Engineer: An arginine on one of the target's helices meets two helices of our 86-residue minibinder at once. The target is a type-4 uracil-DNA glycosylase from the PVC group.

Target sequence: MLAPAKQKPAAAKPKPAAPAYRPAPPAPDPEPSQAPGDDIVVTGKTLEEIAKQISTCTGCGLHASRNKTVPGEGNGHHPDLMFIGEGPGADEDAQGRPFVGAAGQLLTKMIGAMGYTRDQIFIANIVKCRPPGNRVPLPDEMSACTPYLLKQIELIQPKIIIALGKTAVEGLLHKPVAITRFRGTWCKYEGIDLMPTFHPAYLLRSPGKKREAWDDLQSVLAKLGKTPPQKN

Starting binder: QSWIDEGAREETMIDRLTPPIFERTEEDAVEPVEELAVELTLDEIDEFIAKLQRVQVFNRGEPGGGTHNARAARAIAILRRGRAAR

Computed backbone of the complex, before any changes:
């Protein structure tokens, strides 16, 4: 299988129009914090039904500021790989698709270097809605939203999960981690092998870490009995 | 080109100081940046501020970027106060 026949240009990081920022209105939060995760019951029985349920979800405060939900996309039928990140950024929120901004374009190149296209694997996030101001999701928001992801994993049954960054690892494994030390160590999620690695947005900020991320991805290929495709 | 090589250049001392700012809580980041504001030369402080400001521009659209930008802003403020004290 060839990587996508034509890569998007590497310089295609969208630049925001000036002025790009609109202030989020103050959210009227209940105080104290809401109970984690108890309010969302996943009623969808297929990936398509779950995506539909997500599209109208109001189960946490993130719904108030999102433009579109981002349920995830890709091969839902036992793919070799499922990539799980933190949550949508600005471009993802606008398009309703995971990993389409600058970090997403880097992830697409990384997937291609492993010998896959995006439609052969599955891509999703811990939260399905963009946090206001692109902040990291709060623990209560993650707890409320993860039932969707857990049902998706149950239905997809990937051979390997690649957890992209601290937030993804903490959301799946329910333990705090130092990602710089934890990456590259094989874990399990519900019997499925899990490889933690750096989030692509971090790699754009810290290009010197790209080699380590590539080492992690090569370990994934080795566990599948594969080697990276030849360049050209 | 390989995605690994995009953006590659010789890593400077300032590049090595930047990731810890984004890996710590705001409270944890205050003391180390205050130490840097004393230890760095004035030119190095200016380079560090400029680097942090460029990262802030990049982060605006990316997941988690708002949290990271708040950390960068706090580090910049500490560096500016230390610079002004000299």
């Amino acid at each position: 299988m060839l990587a996508p026949a034509k890569q998007k240009p590497a310089a295609a990081k969208p630049k925001p129009a000036a002025p790009a920022y609109r202030p989020a209105p103050p959210a009227p939060d209940p105080e104290p914090s809401q109970a984690p995760g108890d309010d969302i019951v996943v009623t969808g029985k297929t990936l398509e039904e779950i995506a539909k349920q997500i599209s109208t979800c109001t189960g946490c405060g993130l719904h108030a500021s999102r433009n579109k939900t981002v349920p995830g996309e890709g091969n839902g039928h036992h793919p070799d790989l499922m990539f799980i990140g933190e949550g949508p950024g600005a471009d993802e929120d606008a398009q309703g698709r995971p990993f389409v901004g600058a970090a997403g374009q880097l992830l697409t190149k990384m997937i291609g270097a492993m010998g896959y296209t995006r439609d052969q694997i599955f891509i999703a996030n811990i939260v399905k809605c963009r946090p206001p101001g692109n902040r990291v999701p709060l623990p209560d928001e993650m707890s409320a939203c993860t039932p969707y992801l857990l049902k998706q994993i149950e239905l997809i049954q990937p051979k390997i999960i690649i957890a992209l960054g601290k937030t993804a690892v903490e959301g799946l494994l329910h333990k705090p981690v130092a990602i710089t030390r934890f990456r590259g160590t094989w874990c399990k999620y519900e019997g499925i092998d899990l490889m933690p690695t750096f989030h692509p947005a971090y790699l754009l900020r810290s290009p010197g870490k790209k080699r380590e991320a590539w080492d992690d991805l090569q370990s994934v290929l080795a566990k599948l009995g594969k080697t990276p495709p030849q360049k050209n | 080109q390989s995605w690994i090589d995009e953006g590659a250049r010789e890593e400077t001392m300032i590049d090595r100081l930047t990731p810890p700012i984004f890996e710590r809580t705001e409270e944890d980041a205050v003391e180390p940046v205050e130490e840097l504001a004393v230890e760095l030369t004035l030119d190095e402080i200016d380079e560090f501020i400029a680097k942090l400001q460029r990262v802030q521009v990049f982060n605006r659209g990316e997941p988690g970027g708002g949290t990271h930008n708040a950390r960068a802003a706090r580090a910049i403020a500490i560096l500016r106060r230390g610079r002004a004290a000299r």

What kind of evidence do we have?

Analyst: Every structure is a model of the two proteins together, and every outcome is predicted from those models rather than measured. Each design is compared with the parent sequence, the best binder so far.

Engineer: Start with E62M/G66K in the binder.

Analyst: E62, in a loop, hydrogen-bonds to the backbone of target A102 and A103. G66, in helix 4, makes a backbone hydrogen bond with target N134. Predicted binding is greatly reduced, and the binder has no reliable placement. Losing the carboxylate or crowding the glycine's position could each be responsible.

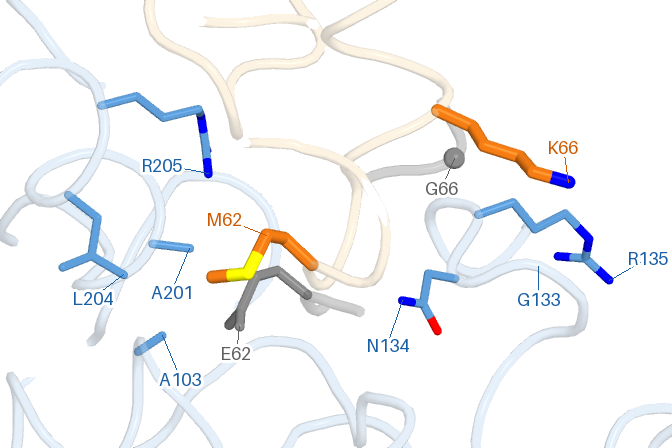
E62M/G66K near target A103 and N134, with old side chains gray, new ones orange and target residues blue. The close-ups each come from a single predicted structure, whose polar contacts are dashed; the text goes by what most predictions agree on, which may be fewer bonds.

Engineer: What about E62A/R81E?

Analyst: This replaces the same glutamate, along with a helix 4 arginine that has no consistent target contact. Computed binding goes down sharply, again without a dependable pose. Alanine cannot make the glutamate's side-chain hydrogen bonds, though the charge reversal at position 81 may contribute.

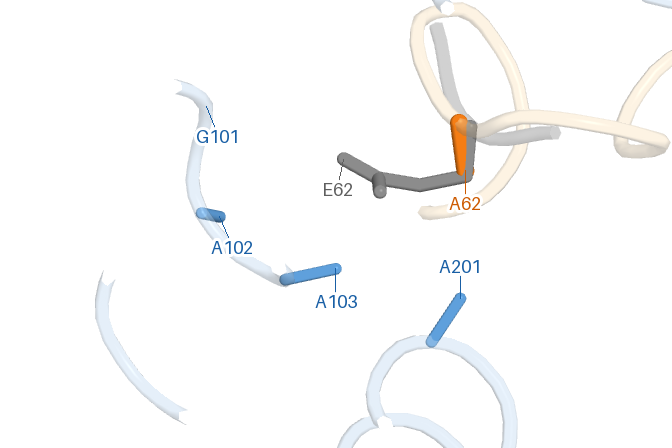
E62A beside target G101, A102, A103 and A201.

Engineer: And R24L/P32Y?

Analyst: Neither R24, in a loop, nor P32, in helix 2, has a regular partner on the target. Predicted binding is improved, so this becomes the parent sequence. Y32 rests against target P19, while L24 grazes target P19 and Y21. The binder shifts, and its E23 gains a hydrogen bond to target T180. Added nonpolar surface may suit this proline-rich stretch, but I cannot credit either change alone.

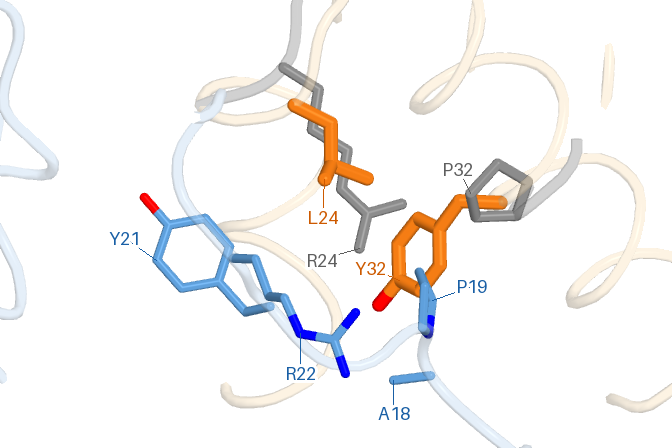
R24L/P32Y near target P19 and Y21, with the old binder laid onto the new pose.

Engineer: How does N59D/P63W fare?

Analyst: N59, in helix 3, hydrogen-bonds to target R205, the arginine you mentioned. P63 lies against the target loop of G87, P88 and G89. The design badly underperforms in silico and yields no trustworthy pose. Tryptophan may be too bulky for that loop, although its effect cannot be separated from the aspartate's.

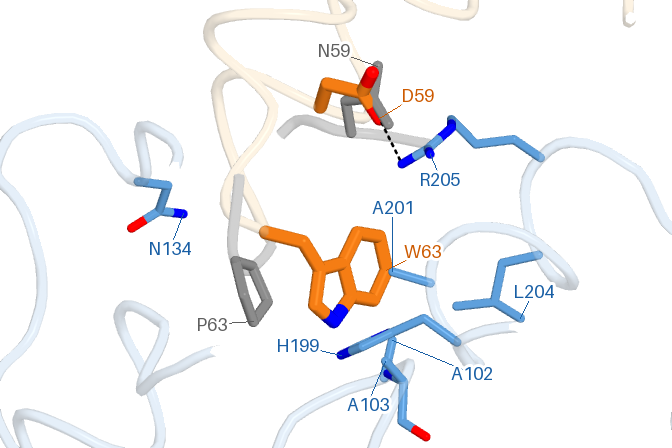
N59D/P63W with target N134, H199, L204 and R205.

Engineer: What happens with E23F/E39L?

Analyst: E23, in helix 1, has that hydrogen bond to target T180, while E39, in helix 2, makes no lasting contact. Predicted affinity is lower. F23 settles against target Y202, L39 stays unengaged, and the binder moves so that its F58 leaves target L204. The aromatic contact probably fails to repay what is lost.

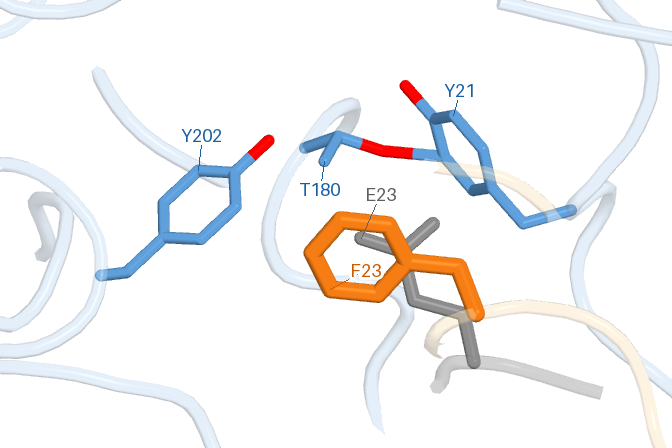
E23F among target Y21, T180 and Y202.

Engineer: And W3L, near the binder's N-terminus?

Analyst: W3 nestles among target L106, K109, M110, K210 and W214, and its backbone hydrogen-bonds to K210. The change is predicted to diminish binding. Leucine only brushes target K210, and binder E6 loses its own backbone bond to that lysine. It seems to take a broad ring to span this pocket and hold the neighboring chain in place.

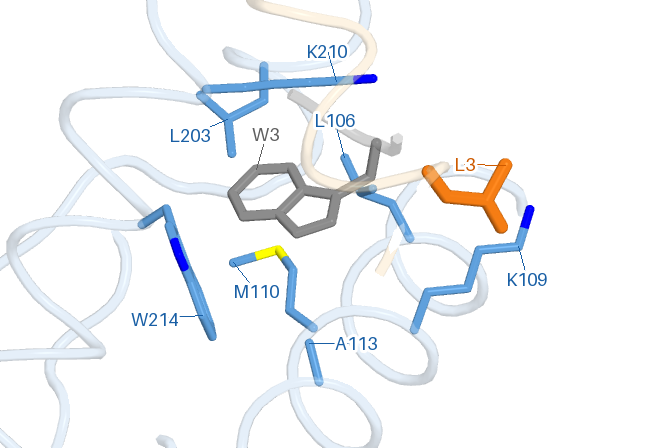
W3L surrounded by target L106, K109, M110, K210 and W214.

Engineer: What does I4V/P19D do?

Analyst: I4, in the N-terminal loop, lies against target R211 and W214. Binder P19, in helix 1, hardly reaches target Y202. Computed binding goes up, and both changes join the parent sequence. V4 keeps the old partners and adds target K210, while D19 both hydrogen-bonds to and leans on Y202. In the shifted pose, binder H68 loses its hold on target R205. A carboxylate is a good partner for a tyrosine hydroxyl, but the valine's fit may matter too.

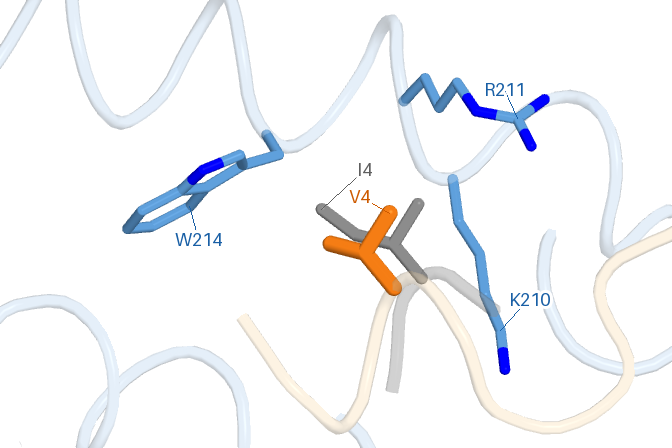
I4V next to target K210, R211 and W214.

Engineer: How about R9E/G66P?

Analyst: R9, in a loop, skims target G208, and G66 has its backbone bond with target N134. Predicted affinity is far lower, with no credible pose. Proline lacks an amide hydrogen and restricts the backbone, so it plausibly disrupts that pairing. A contribution from R9E remains possible.

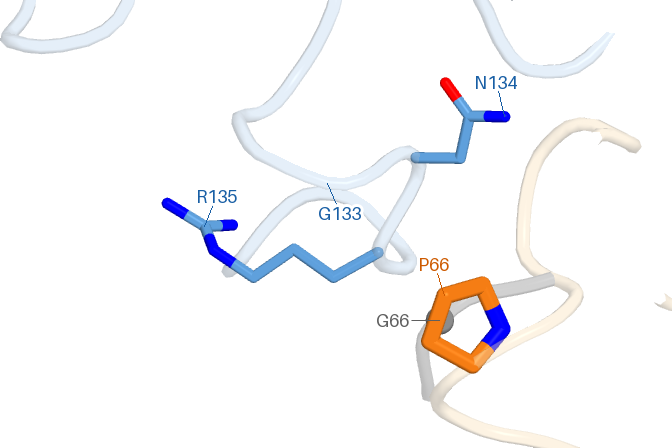
G66P beside target G133, N134 and R135.

Engineer: And D28Y/P63L?

Analyst: D28, in helix 2, has no stable contact, while P63 sits on target G87 and G89. Predicted binding is strongly reduced. Y28 just reaches target P25, and L63 presses against target E86, G87, P88, P131 and P137. Binder E62 gains packing with target A103, but binder G64 loses its backbone hydrogen bond to target E86. As with tryptophan, a larger residue at 63 may displace the loop, even while touching more of the target.

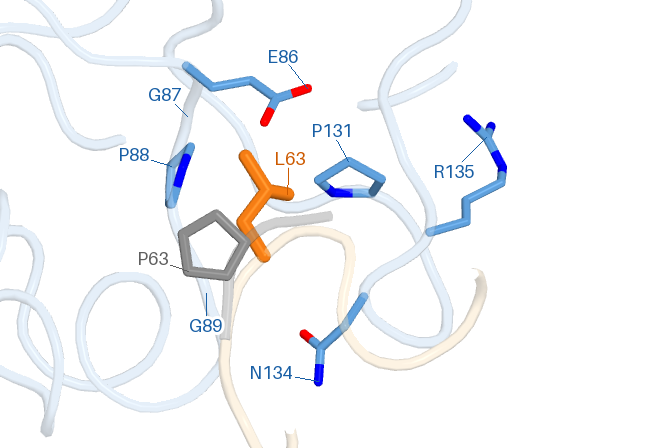
P63L against target E86, G87, P88, G89 and P131.

Engineer: What comes of E44Q/E62A?

Analyst: E44, in helix 3, has no steady partner, and E62 holds the backbone of target A102 and A103. This design underperforms in silico. Q44 stays uninvolved, A62 only grazes target G89, N134 and A201, and binder P63 slips off target G87. The missing glutamate hydrogen bonds are the likelier cause, though the two changes come together.

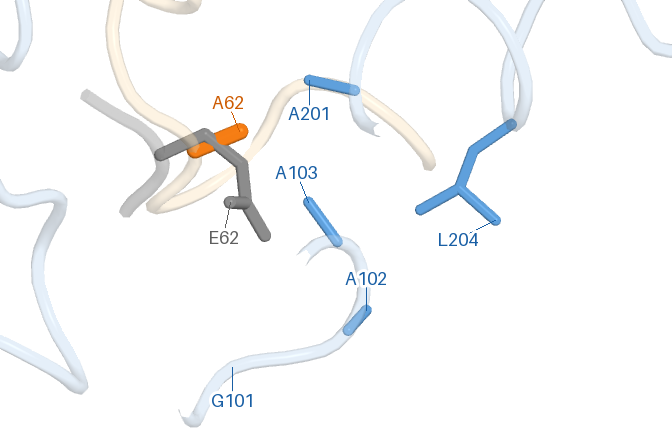
E62A with target A102, A103, A201 and L204.

Engineer: And E39V/E62M?

Analyst: E39 now lightly touches target K13, and E62 has the same bonds to the target backbone. Computed binding goes down. V39 brushes target A11, M62 makes only glancing contacts around target A102 and A103, and binder P63 again leaves target G87. Methionine offers length without a carboxylate, which suggests that filling the space is not enough.

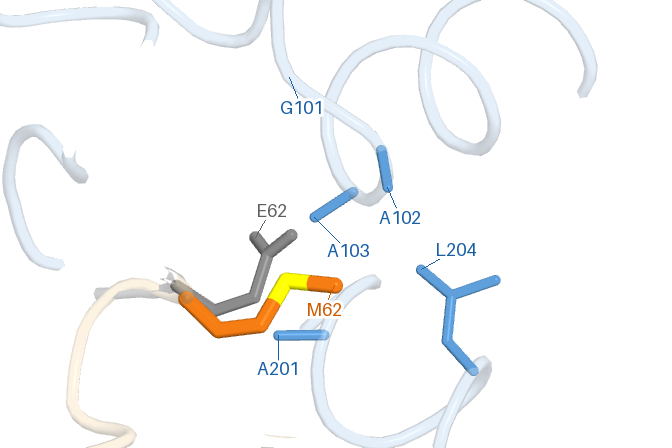
E62M near target G101, A102, A103 and L204.

Engineer: What about V38R?

Analyst: V38 is in helix 2, with no persistent target contact. Predicted binding is essentially unchanged, and the parent sequence keeps valine. The pose shifts, but arginine finds no partner either, which probably explains the tolerance.

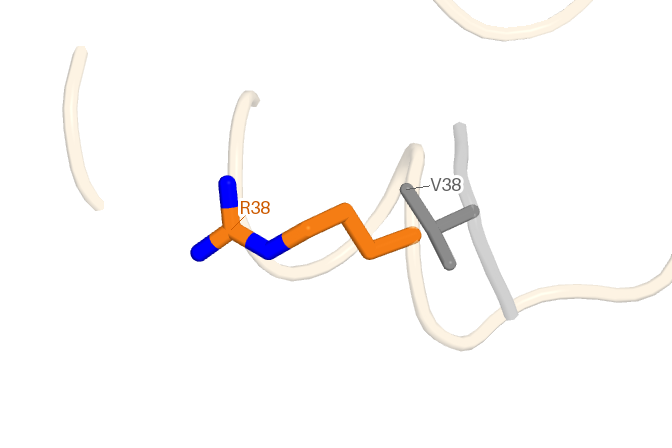
V38R, with no target residue close enough to be drawn.

Engineer: How does G61L do?

Analyst: This loop glycine makes a backbone-to-backbone hydrogen bond with target A90. Predicted affinity is lower with leucine. Yet the bond survives, L61 adds packing against A90, and binder R60 gains a backbone bond to target N134 as the pose moves. The contacts don't explain the result; perhaps the loop prefers glycine's conformational freedom.

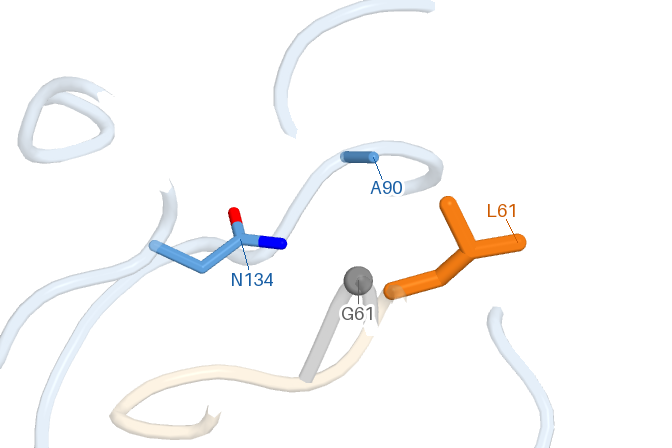
G61L with target A90 and N134.

Engineer: And H68E?

Analyst: H68, in helix 4, makes only faint contact with target R205 in the parent sequence. The change is predicted to boost binding and is carried forward. E68 forms a salt bridge with R205, and binder D19 gains one too. As the binder resettles, its E62 packs against target A103, while its P63 leaves target G87 and G89. Pairing the positive arginine with two carboxylates likely outweighs that loss.

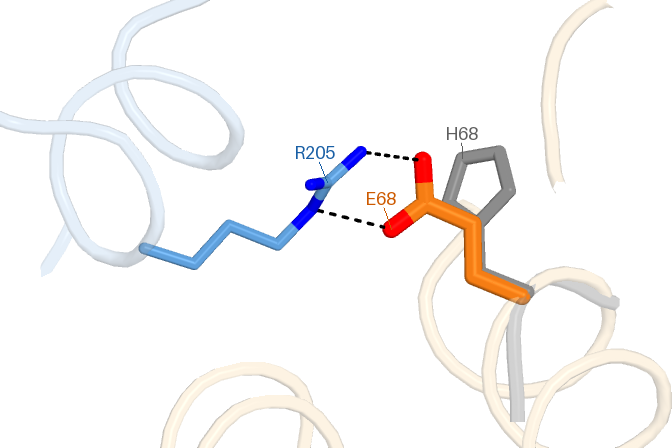
H68E beside target R205.

Engineer: What does E62R give?

Analyst: E62 now hydrogen-bonds to the backbone of target A102 and A103 and rests against target A103 and A201. Computed binding goes down steeply. Arginine merely skims target A102, N134 and L204. Binder P63 regains target G89, but binder D19 loses its packing with target Y202. Backbone amides at the start of a helix favor a negative hydrogen-bond acceptor, which would explain why alanine, methionine and arginine all appear ill-suited here.

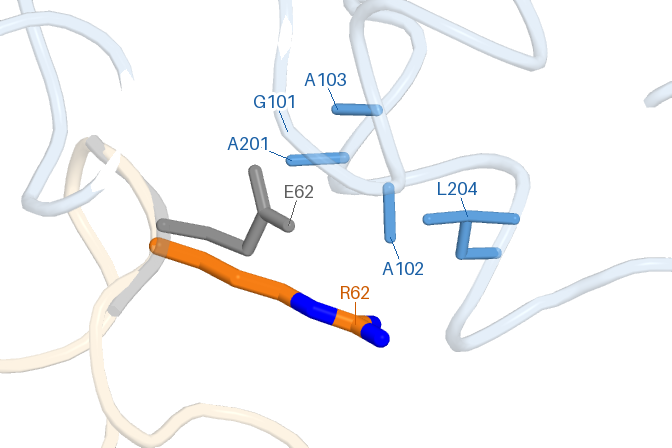
E62R near target A102, A103, A201 and L204.

Engineer: And Q1L/D19Y?

Analyst: The terminal Q1 lies on target W214, and D19 engages target Y202 and R205. Predicted binding is reduced. L1 keeps the W214 contact, but Y19 rests on target K209, giving up the hydrogen bond and salt bridge. Binder V55 also leaves target R205, although binder P63 picks up target G89. I suspect the lost aspartate, without being able to exclude Q1L.

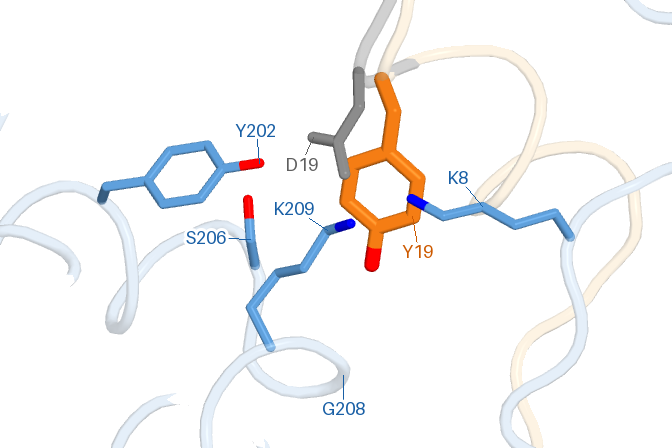
D19Y near target Y202, S206 and K209, with the old binder laid onto the new pose.

Engineer: What about V55L?

Analyst: V55, in helix 3, sits against target R205. Leucine underperforms in silico. It still touches R205, while binder Q1 gains contact with target K231 and binder P63 with target G89. Nothing in those contacts accounts for the drop, though the shorter, beta-branched valine may fit better.

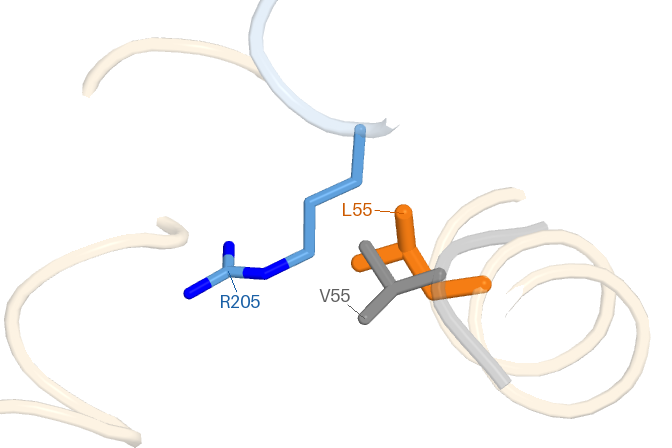
V55L next to target R205.

Engineer: Which design comes out best overall?

Analyst: The one carrying I4V/P19D/R24L/P32Y/H68E. Its predicted binding is greatly improved over the start, and its interface is modeled with confidence.

Final binder: QSWVDEGAREETMIDRLTDPIFELTEEDAVEYVEELAVELTLDEIDEFIAKLQRVQVFNRGEPGGGTENARAARAIAILRRGRAAR

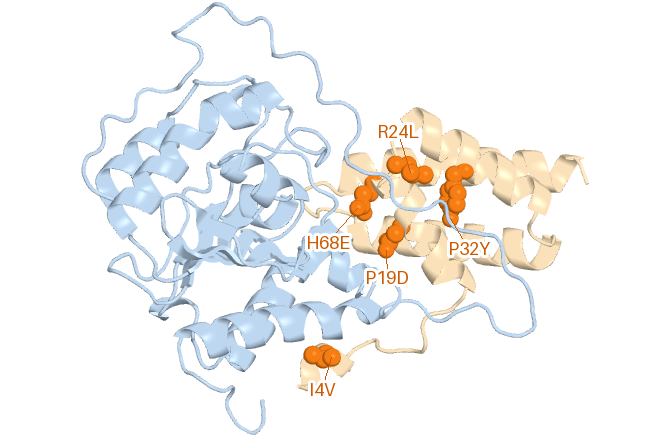
The whole final complex, with the target pale blue, the binder pale orange and side chains that differ from the start as orange spheres.

Engineer: So what does this target want from a binder?

Analyst: The predictions favor three areas of contact. First is a large aromatic at binder position 3, in the pocket lined by target L106, M110 and W214. Binder V4 packs beside it, and binder E6 forms a salt bridge with target K109.

Second is a compact turn across binder positions 61 to 67. Glutamate at 62 accepts hydrogen bonds from the backbone of target A102 and A103, the glycines bond to target A90, E86 and N134, and T67 holds target V136.

Third is an acidic setting for target R205, supplied by binder D19 and E68, with D19 also bonding to target Y202. Binder F22, V55 and F58 pack around that arginine. The L24 and Y32 pair is favored too, though neither is a firm contact in the final model.

The predictions argue against swapping W3 or V55 for leucine, giving up the carboxylate at 62 or probably at 19, adding bulk at 61 or 63, and replacing the glycine at 66. Several of those warnings rest on paired changes, but together they favor keeping the turn slim and its hydrogen bonds intact.